The target is a single-stranded DNA-binding protein from Macrococcus.

Target sequence: MINMLSGLYVEGFVNNEPQISKTENNVPKTIIYLTCRIDVKQKESDDNYSVSKKYVTLPFRVFGSTASFFFENIVKGQRILVEYKIESYREENKGFPIPSLVCTSIRTLETTEVAKDRLLKQRLEREERQKEENESVVENEEKEGKKQSYDISDEELPFD

Starting binder sequence: GDDGDDDDDDDEEYIRRMAEIAVQIYELLRENGPSMSPQQVALIRASLAFILAEIRYYLERRQ

This is the structural model for those sequences.
């Protein structure tokens, strides 16, 4: 039997601003919240399946130089490939370990500029649609709404 | 013992985010678990276990 608890890979979009801290032993540490797409097949009939796209955000613990690399080089929204292992994590007060995901390496699947450009284009397209909707409405209804601001300022990261 | 520490606010936001992820994961597993590969299920179950442990740890330490 082959145990596959290390050398595992998943790709996704970074769902948090990179941060960094240190362990008690002064080792850099961080966490990646990675939003991943999974395709789920649902049976439609005896001979046919449909595919549903589902998204899940998963936390990966990161240590050492890999944590520093993430903090220094990766931006929120960037598409990356994470190599990881499933590792036992034990709380001091517990009698048994808890599994956790530990990222062991990161590969960028796009440059930071491509990621930033995509987010900018998405924001501009939202603003353009909003502008067109406003112009087509004969409307004196300006208000109420400070809530419109967060519609405009949404990063449109698909996963928040 | 008061409050008003900025660190407490950061911990609340961390726990809120973790709780949101936990709910999302729990619902995904319940609705789609039988259709996922064993590797996907293992990945997602490990994430849920870690998140629940983190939430419990912070809640117990804050009381």
């Amino acid at each position: 039997m082959i145990n596959m608890l290390s050398g595992l890979y998943v790709e996704g979009f970074v769902n948090n601003e990179p941060q960094i801290s240190k362990t008690e032993n002064n080792v850099p540490k961080t966490i990646i919240y990675l939003t991943c797409r999974i395709d789920v097949k649902q049976k439609e009939s005896d001979d046919n399946y449909s595919v549903s796209k589902k998204y899940v955000t998963l936390p990966f613990r990161v240590f050492g130089s890999t944590a520093s690399f993430f903090f220094e080089n990766i931006v929120k929204g960037q598409r990356i490939l994470v190599e990881y292992k499933i590792e036992s994590y034990r709380e001091e007060n517990k009698g048994f370990p808890i599994p956790s995901l530990v990222c062991t390496s990161i590969r960028t699947l796009e440059t930071t500029e491509v990621a930033k450009d995509r987010l900018l284009k998405q924001r501009l397209e939202r603003e353009e649609r909003q502008k067109e909707e406003n112009e087509s409405v004969v409307e004196n209804e300006e208000k109420e709404g400070k809530k419109q601001s967060y519609d405009i300022s949404d990063e449109e990261l698909p996963f928040d | 013992g008061d409050d008003g520490d900025d660190d407490d606010d950061d911990d609340e936001e961390y726990i809120r985010r973790m709780a949101e992820i936990a709910v999302q994961i729990y619902e995904l597993l319940r609705e789609n678990g039988p259709s996922m590969s064993p590797q996907q299920v293992a990945l997602i179950r490990a994430s849920l276990a870690f998140i629940l442990a983190e939430i419990r740890y912070y809640l117990e330490r804050r009381q």

Every structure and outcome here comes from computational prediction, not from a measurement of binding.

## Mutant 1

What happens when binder tyrosine 14, in helix 1, changes to histidine?

Result: The mutant performs about the same in silico, so the starting design remains the baseline. Tyr14 rests against target Tyr33, and histidine's smaller aromatic ring keeps that contact.

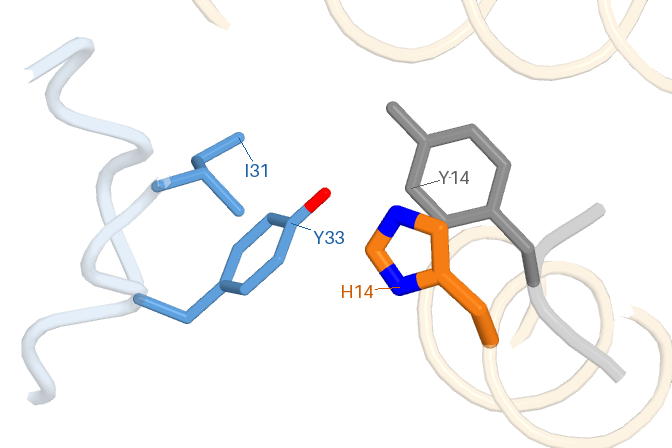
Tyrosine 14 to histidine near target Ile31 and Tyr33, with the old side chain gray, the new one orange and target residues blue. Throughout, dashed lines are the polar contacts of just the one model drawn; the description keeps to bonds found in a majority of the models.

## Mutant 2

How does the binder fare with asparagine 32 to aspartate in helix 1 and phenylalanine 50 to leucine in helix 2?

Result: It underperforms severely in silico, and neither substitution is kept. In the baseline, Asn32 contacts target Val40, while Phe50 lies against target Pro59, Arg61 and Ser100. The mutant cannot be placed reliably on the target, and this pair alone cannot show which change is responsible.

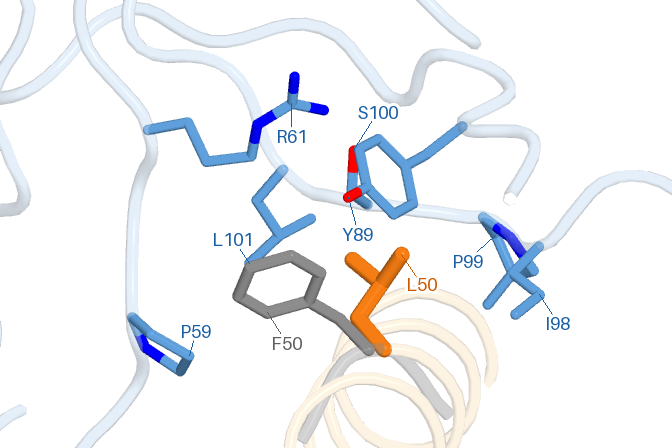
Phenylalanine 50 to leucine, overlaid on the baseline pose near target Pro59, Arg61 and Ser100.

## Mutant 3

What follows from changing glutamine 24, in helix 1, to phenylalanine?

Result: The modelled interface deteriorates sharply, and Gln24 stays. The glutamine only grazes target Thr57, and the mutant has no dependable bound arrangement. A rigid, bulky ring may fit poorly where a flexible polar side chain sat, though the slight original contact explains little.

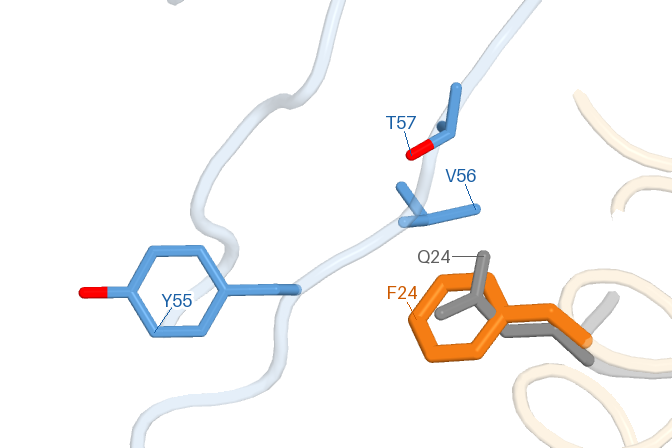
Glutamine 24 to phenylalanine, overlaid on the baseline pose beside target Tyr55, Val56 and Thr57.

## Mutant 4

How does alanine 46 to valine, in helix 2, affect the design?

Result: This mutant outperforms the baseline in silico and replaces it. Alanine contacts target Pro99, whereas valine also reaches Ser100 and Leu101. Its extra methyl groups probably fill space against this largely nonpolar stretch of strand.

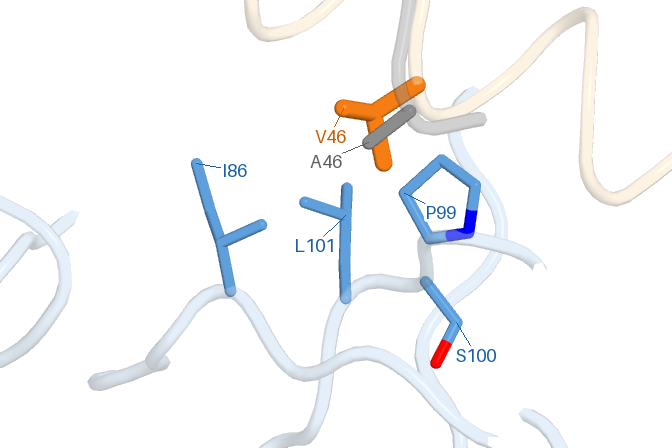
Alanine 46 to valine among target Ile86, Pro99, Ser100 and Leu101.

## Mutant 5

What is the effect of tyrosine 14 to serine in helix 1 together with phenylalanine 50 to alanine in helix 2?

Result: A much weaker binder is expected, so the baseline stands. In the current baseline, Tyr14 both rests on and hydrogen-bonds to target Tyr33; serine makes no lasting contact. Phe50 nestles among target Ile31, Pro59, Arg61, Tyr89 and Ser100, whereas alanine merely brushes Pro59 and Pro99.

Elsewhere, binder Ile25 loses target Val56, while binder Ile21 gains Tyr33 and binder Glu54 forms a salt bridge with Arg61. Those gains apparently cannot offset removing both rings, whose separate costs remain unresolved.

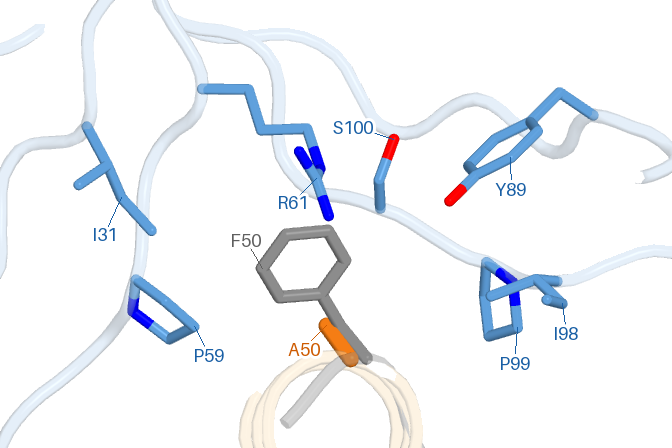
Phenylalanine 50 to alanine, with target Ile31, Pro59, Arg61, Tyr89 and Ser100.

## Mutant 6

What does isoleucine 21 to serine, in helix 1, do?

Result: The mutant falls far below the baseline in silico and is dropped. Ile21 sits against target Thr57, and with serine the prediction finds no convincing way to dock. A small polar group probably cannot replace isoleucine's hydrophobic surface.

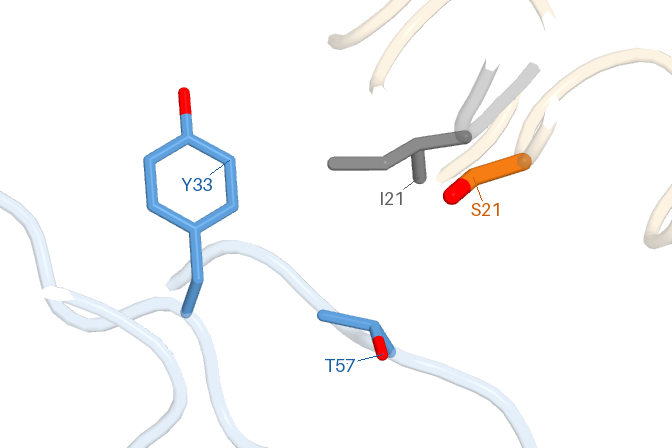
Isoleucine 21 to serine near target Tyr33 and Thr57.

## Mutant 7

How do alanine 53 to leucine and glutamate 54 to isoleucine, both in helix 2, fare together?

Result: The modelled interface deteriorates greatly, and both are discarded. Ala53 fits against target Ile98, and Glu54 skims target Ile31 and Tyr33; the mutant has no trustworthy placement. Leucine might crowd Ile98, or isoleucine's branching might suit position 54 poorly, but the effects cannot be separated.

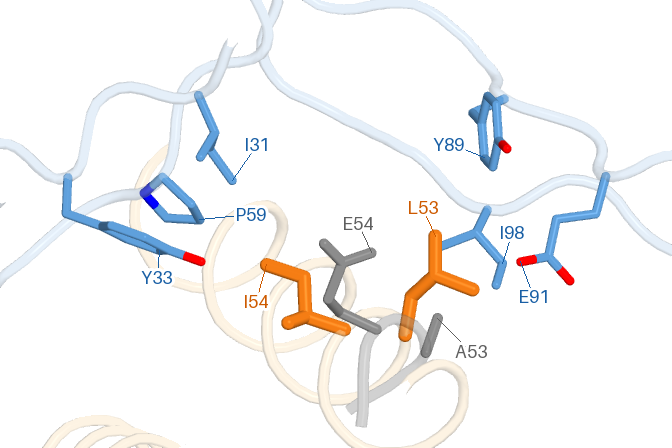
Alanine 53 to leucine and glutamate 54 to isoleucine, with target Ile31, Tyr33 and Ile98.

## Mutant 8

What is predicted for tyrosine 14 to phenylalanine, in helix 1?

Result: The mutant is expected to be a weaker binder, so Tyr14 is retained. Without the hydroxyl, the hydrogen bond to target Tyr33 disappears and the ring makes only glancing contact. Since histidine is tolerated, this site seems to prefer a ring bearing a polar group.

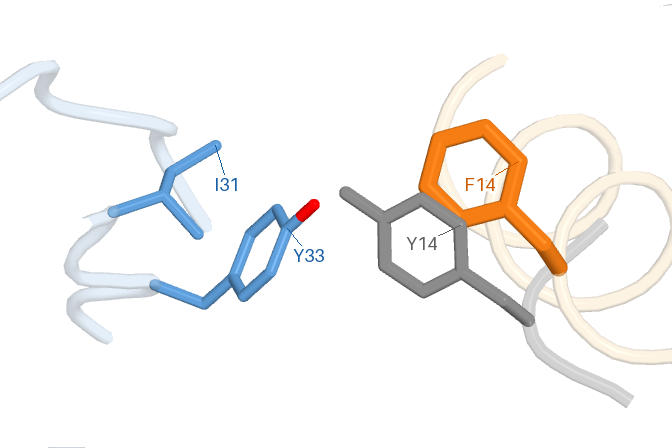
Tyrosine 14 to phenylalanine beside target Ile31 and Tyr33.

## Mutant 9

How does the design respond to methionine 36 to phenylalanine, in the loop between the helices?

Result: It underperforms in silico, and Met36 stays. Methionine only brushes target Val40, while phenylalanine settles against both Ile38 and Val40. The contacts do not explain the decline, a reminder that added contact need not improve a design.

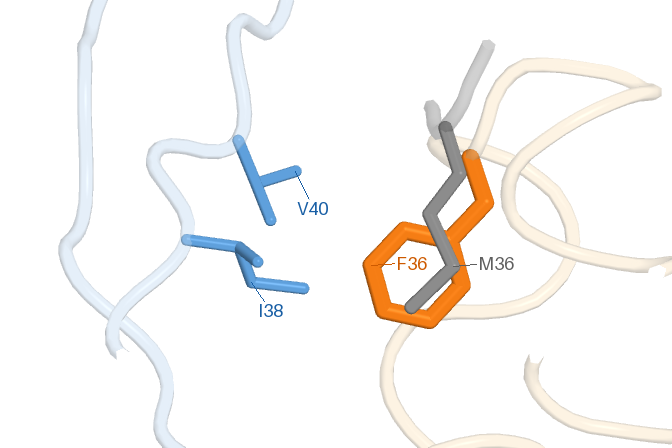
Methionine 36 to phenylalanine next to target Ile38 and Val40.

## Mutant 10

What comes of aspartate 5 to glycine, in the binder's acidic N-terminal tail?

Result: The modelled interface is essentially unchanged, and the substitution is not adopted. Neither residue holds a persistent contact with the target, which probably explains why removing this charge matters little.

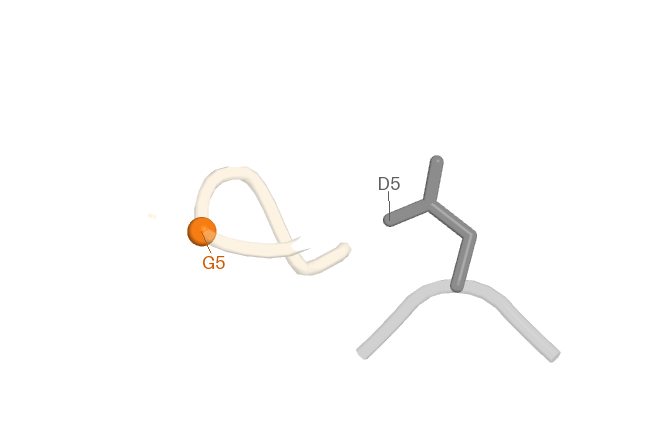
Aspartate 5 to glycine, with the old binder overlaid on the new pose and no target residue near enough to draw.

## Mutant 11

What happens with phenylalanine 50 to leucine alone, in helix 2?

Result: The mutant underperforms drastically in silico, so Phe50 remains. Its ring contacts target Ile31, Pro59, Arg61, Tyr89 and Ser100, but with leucine no reliable complex emerges. Hydrophobicity alone seems insufficient: the site probably needs a broad, flat ring. This substitution could by itself account for the outcome of mutant 2.

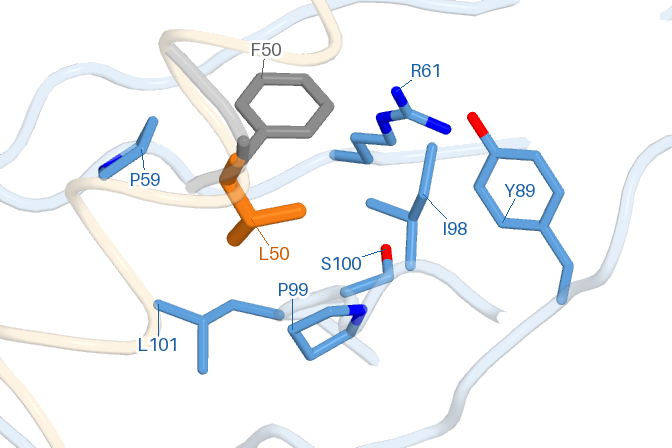
Phenylalanine 50 to leucine among target Pro59, Arg61, Tyr89 and Ser100.

## Mutant 12

How does isoleucine 21 to glutamine, in helix 1, compare with the baseline?

Result: Predicted binding is far weaker, and the mutant is set aside. Isoleucine contacts target Thr57, whereas the glutamine variant cannot be positioned with confidence. Glutamine is much longer than serine yet also fares badly, suggesting that this position needs nonpolar character as well as size.

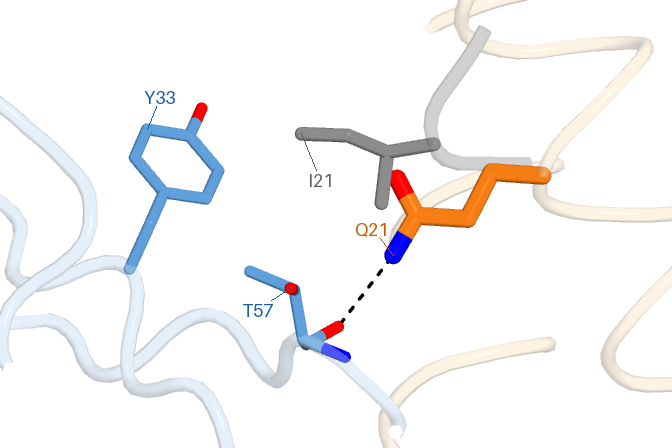
Isoleucine 21 to glutamine beside target Tyr33 and Thr57.

## Mutant 13

What effect does arginine 17 to methionine have in helix 1?

Result: The modelled interface improves, making this mutant the baseline. Arg17 has no stable target contact, but methionine lies against target Tyr33, which binder Ile21 now reaches too. A flexible nonpolar chain plausibly suits that exposed ring. Binder Arg56 also no longer sits close to target Lys94, which may ease repulsion between their positive charges.

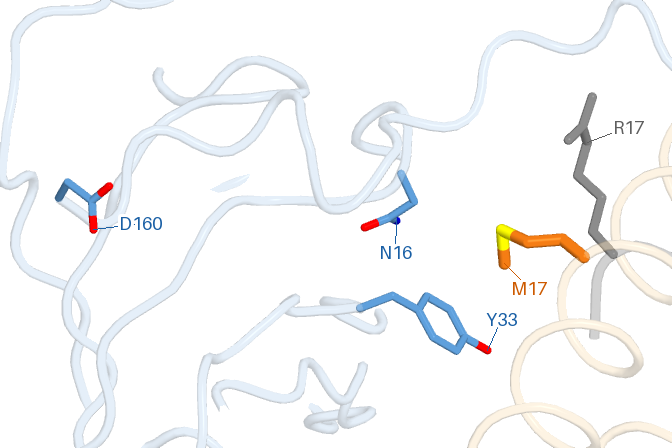
Arginine 17 to methionine, with target Asn16, Tyr33 and Asp160.

## Mutant 14

What results from tyrosine 14 to histidine in helix 1 plus glutamine 39 to arginine in helix 2?

Result: The mutant is about level with the baseline in silico, and neither substitution is carried forward. Histidine preserves both the ring contact and the hydrogen bond with target Tyr33, consistent with a preference for a polar ring. Gln39 has no consistent partner, and arginine only grazes target Asn3. Binder Ala49 gains contact with target Pro99, without evident overall benefit.

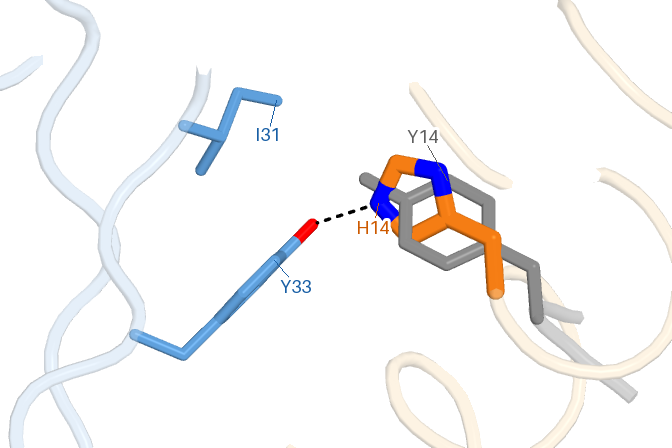
Tyrosine 14 to histidine next to target Ile31 and Tyr33.

## Mutant 15

How does asparagine 32 to aspartate, in helix 1, fare on its own?

Result: Expected binding scarcely changes, so Asn32 stays. Asparagine lightly touches target Val40 and Lys54, while aspartate leans on Lys54 and forms a salt bridge with it. Such a pair may gain little because both charges are already well solvated by water. This further points to position 50 as the trouble in mutant 2.

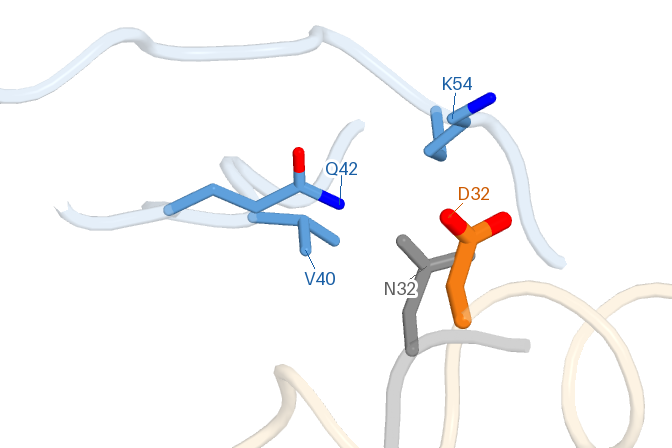
Asparagine 32 to aspartate near target Val40, Gln42 and Lys54.

## Mutant 16

What does the prediction give for leucine 43 to phenylalanine, in helix 2?

Result: The modelled interface deteriorates markedly, and the baseline holds. Leucine contacts target Tyr84, but phenylalanine meets Ile86 instead, and binder Val46 loses target Ser100 and Leu101. The larger ring probably pushes this part of the helix out of its close fit.

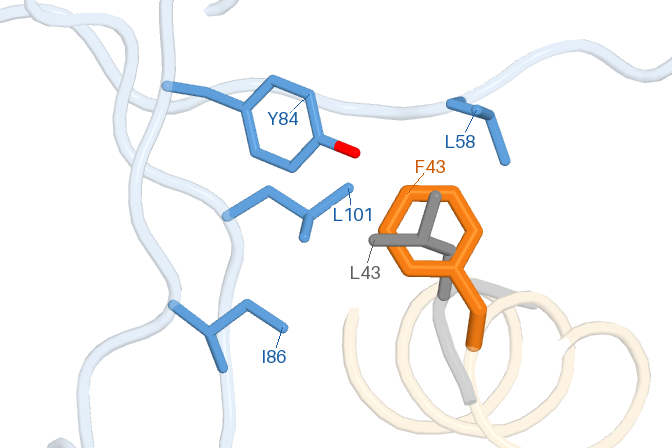
Leucine 43 to phenylalanine among target Leu58, Tyr84, Ile86 and Leu101.

## Mutant 17

What follows when serine 47, in helix 2, changes to glutamate?

Result: The mutant is expected to be a far weaker binder and is not kept. Ser47 lies against target Pro59, and with glutamate the bound arrangement becomes uncertain. A longer, charged side chain likely lacks both room and a compensating partner on this nonpolar surface.

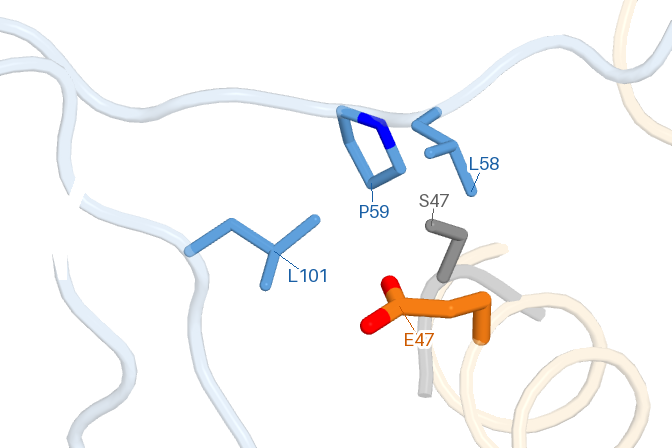
Serine 47 to glutamate beside target Leu58, Pro59 and Leu101.

## Mutant 18

How do leucine 43 to valine and glutamate 54 to methionine, both in helix 2, affect the binder?

Result: The mutant outperforms the baseline in silico, and both substitutions carry forward. Valine keeps leucine's contact with target Tyr84 and adds Leu101. Glu54 skims target Ile31, and methionine is similarly peripheral, brushing Ile31 and Tyr33. Elsewhere, binder Glu13 meets target Tyr150, and salt bridges join binder Arg56 to target Glu91 and binder Glu60 to target Lys94.

A compact residue at 43 may let the helix seat better, consistent with the phenylalanine result, but neither substitution can be credited alone.

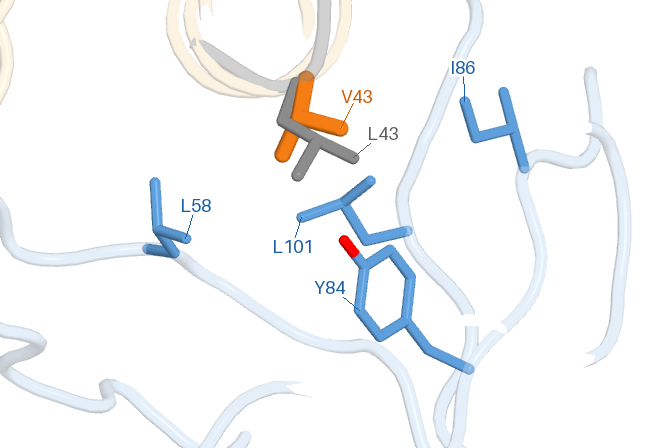
Leucine 43 to valine among target Leu58, Tyr84, Ile86 and Leu101.

## Mutant 19

What is the outcome of isoleucine 21 to valine, in helix 1?

Result: The modelled interface deteriorates, so Ile21 stays. Isoleucine spans target Tyr33 and Thr57, whereas the shorter valine reaches only Thr57. Binder Gln24 gains a hydrogen bond to the Thr57 backbone, but binder Arg56 loses its salt bridge with target Glu91. The decline is milder than with serine or glutamine, suggesting that nonpolar character matters most and reach refines the fit.

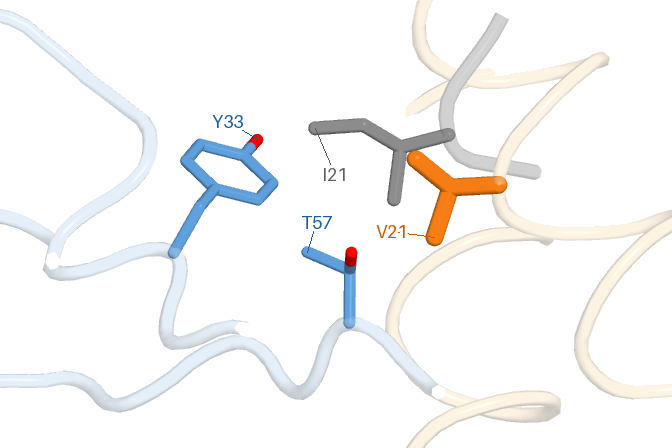
Isoleucine 21 to valine near target Tyr33 and Thr57.

## The best design and what the target favors

Mutant 18 is the best overall, with a confidently predicted interface that far outperforms the start in silico. It carries arginine 17 to methionine, leucine 43 to valine, alanine 46 to valine and glutamate 54 to methionine.

Final binder sequence: GDDGDDDDDDDEEYIRMMAEIAVQIYELLRENGPSMSPQQVAVIRVSLAFILAMIRYYLERRQ

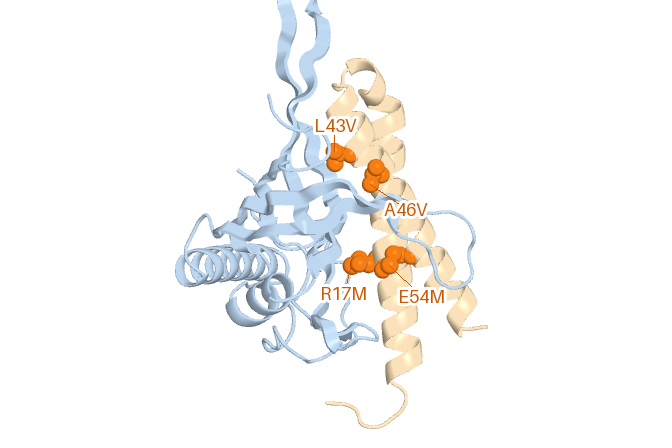
The final complex, with the target pale blue, the binder pale orange and side chains that differ from the start shown as orange spheres.

The predictions favor two helices laying well-fitted, mostly nonpolar side chains across the target's strands. In helix 1, target Tyr33 is best served by a polar ring at binder position 14, methionine at 17 and isoleucine at 21, which also reaches target Thr57. Binder Ile25 and Leu28 extend this surface over target Val56 and Ile38, although neither is varied here.

In helix 2, the predictions favor phenylalanine at 50, set among target Ile31, Pro59, Arg61, Tyr89 and Ser100. They also favor valine at 46 against target Pro99 through Leu101, a compact aliphatic residue at 43 by target Tyr84, and small serine over glutamate at 47 against target Pro59. Salt bridges to target Glu91 and Lys94 accompany the best design, but an added bridge to Lys54 brings no predicted gain.

The models argue against removing the ring at 50, making 21 polar or shorter, placing a purely nonpolar ring at 14, introducing phenylalanine at 24, 36 or 43, and combining leucine at 53 with isoleucine at 54.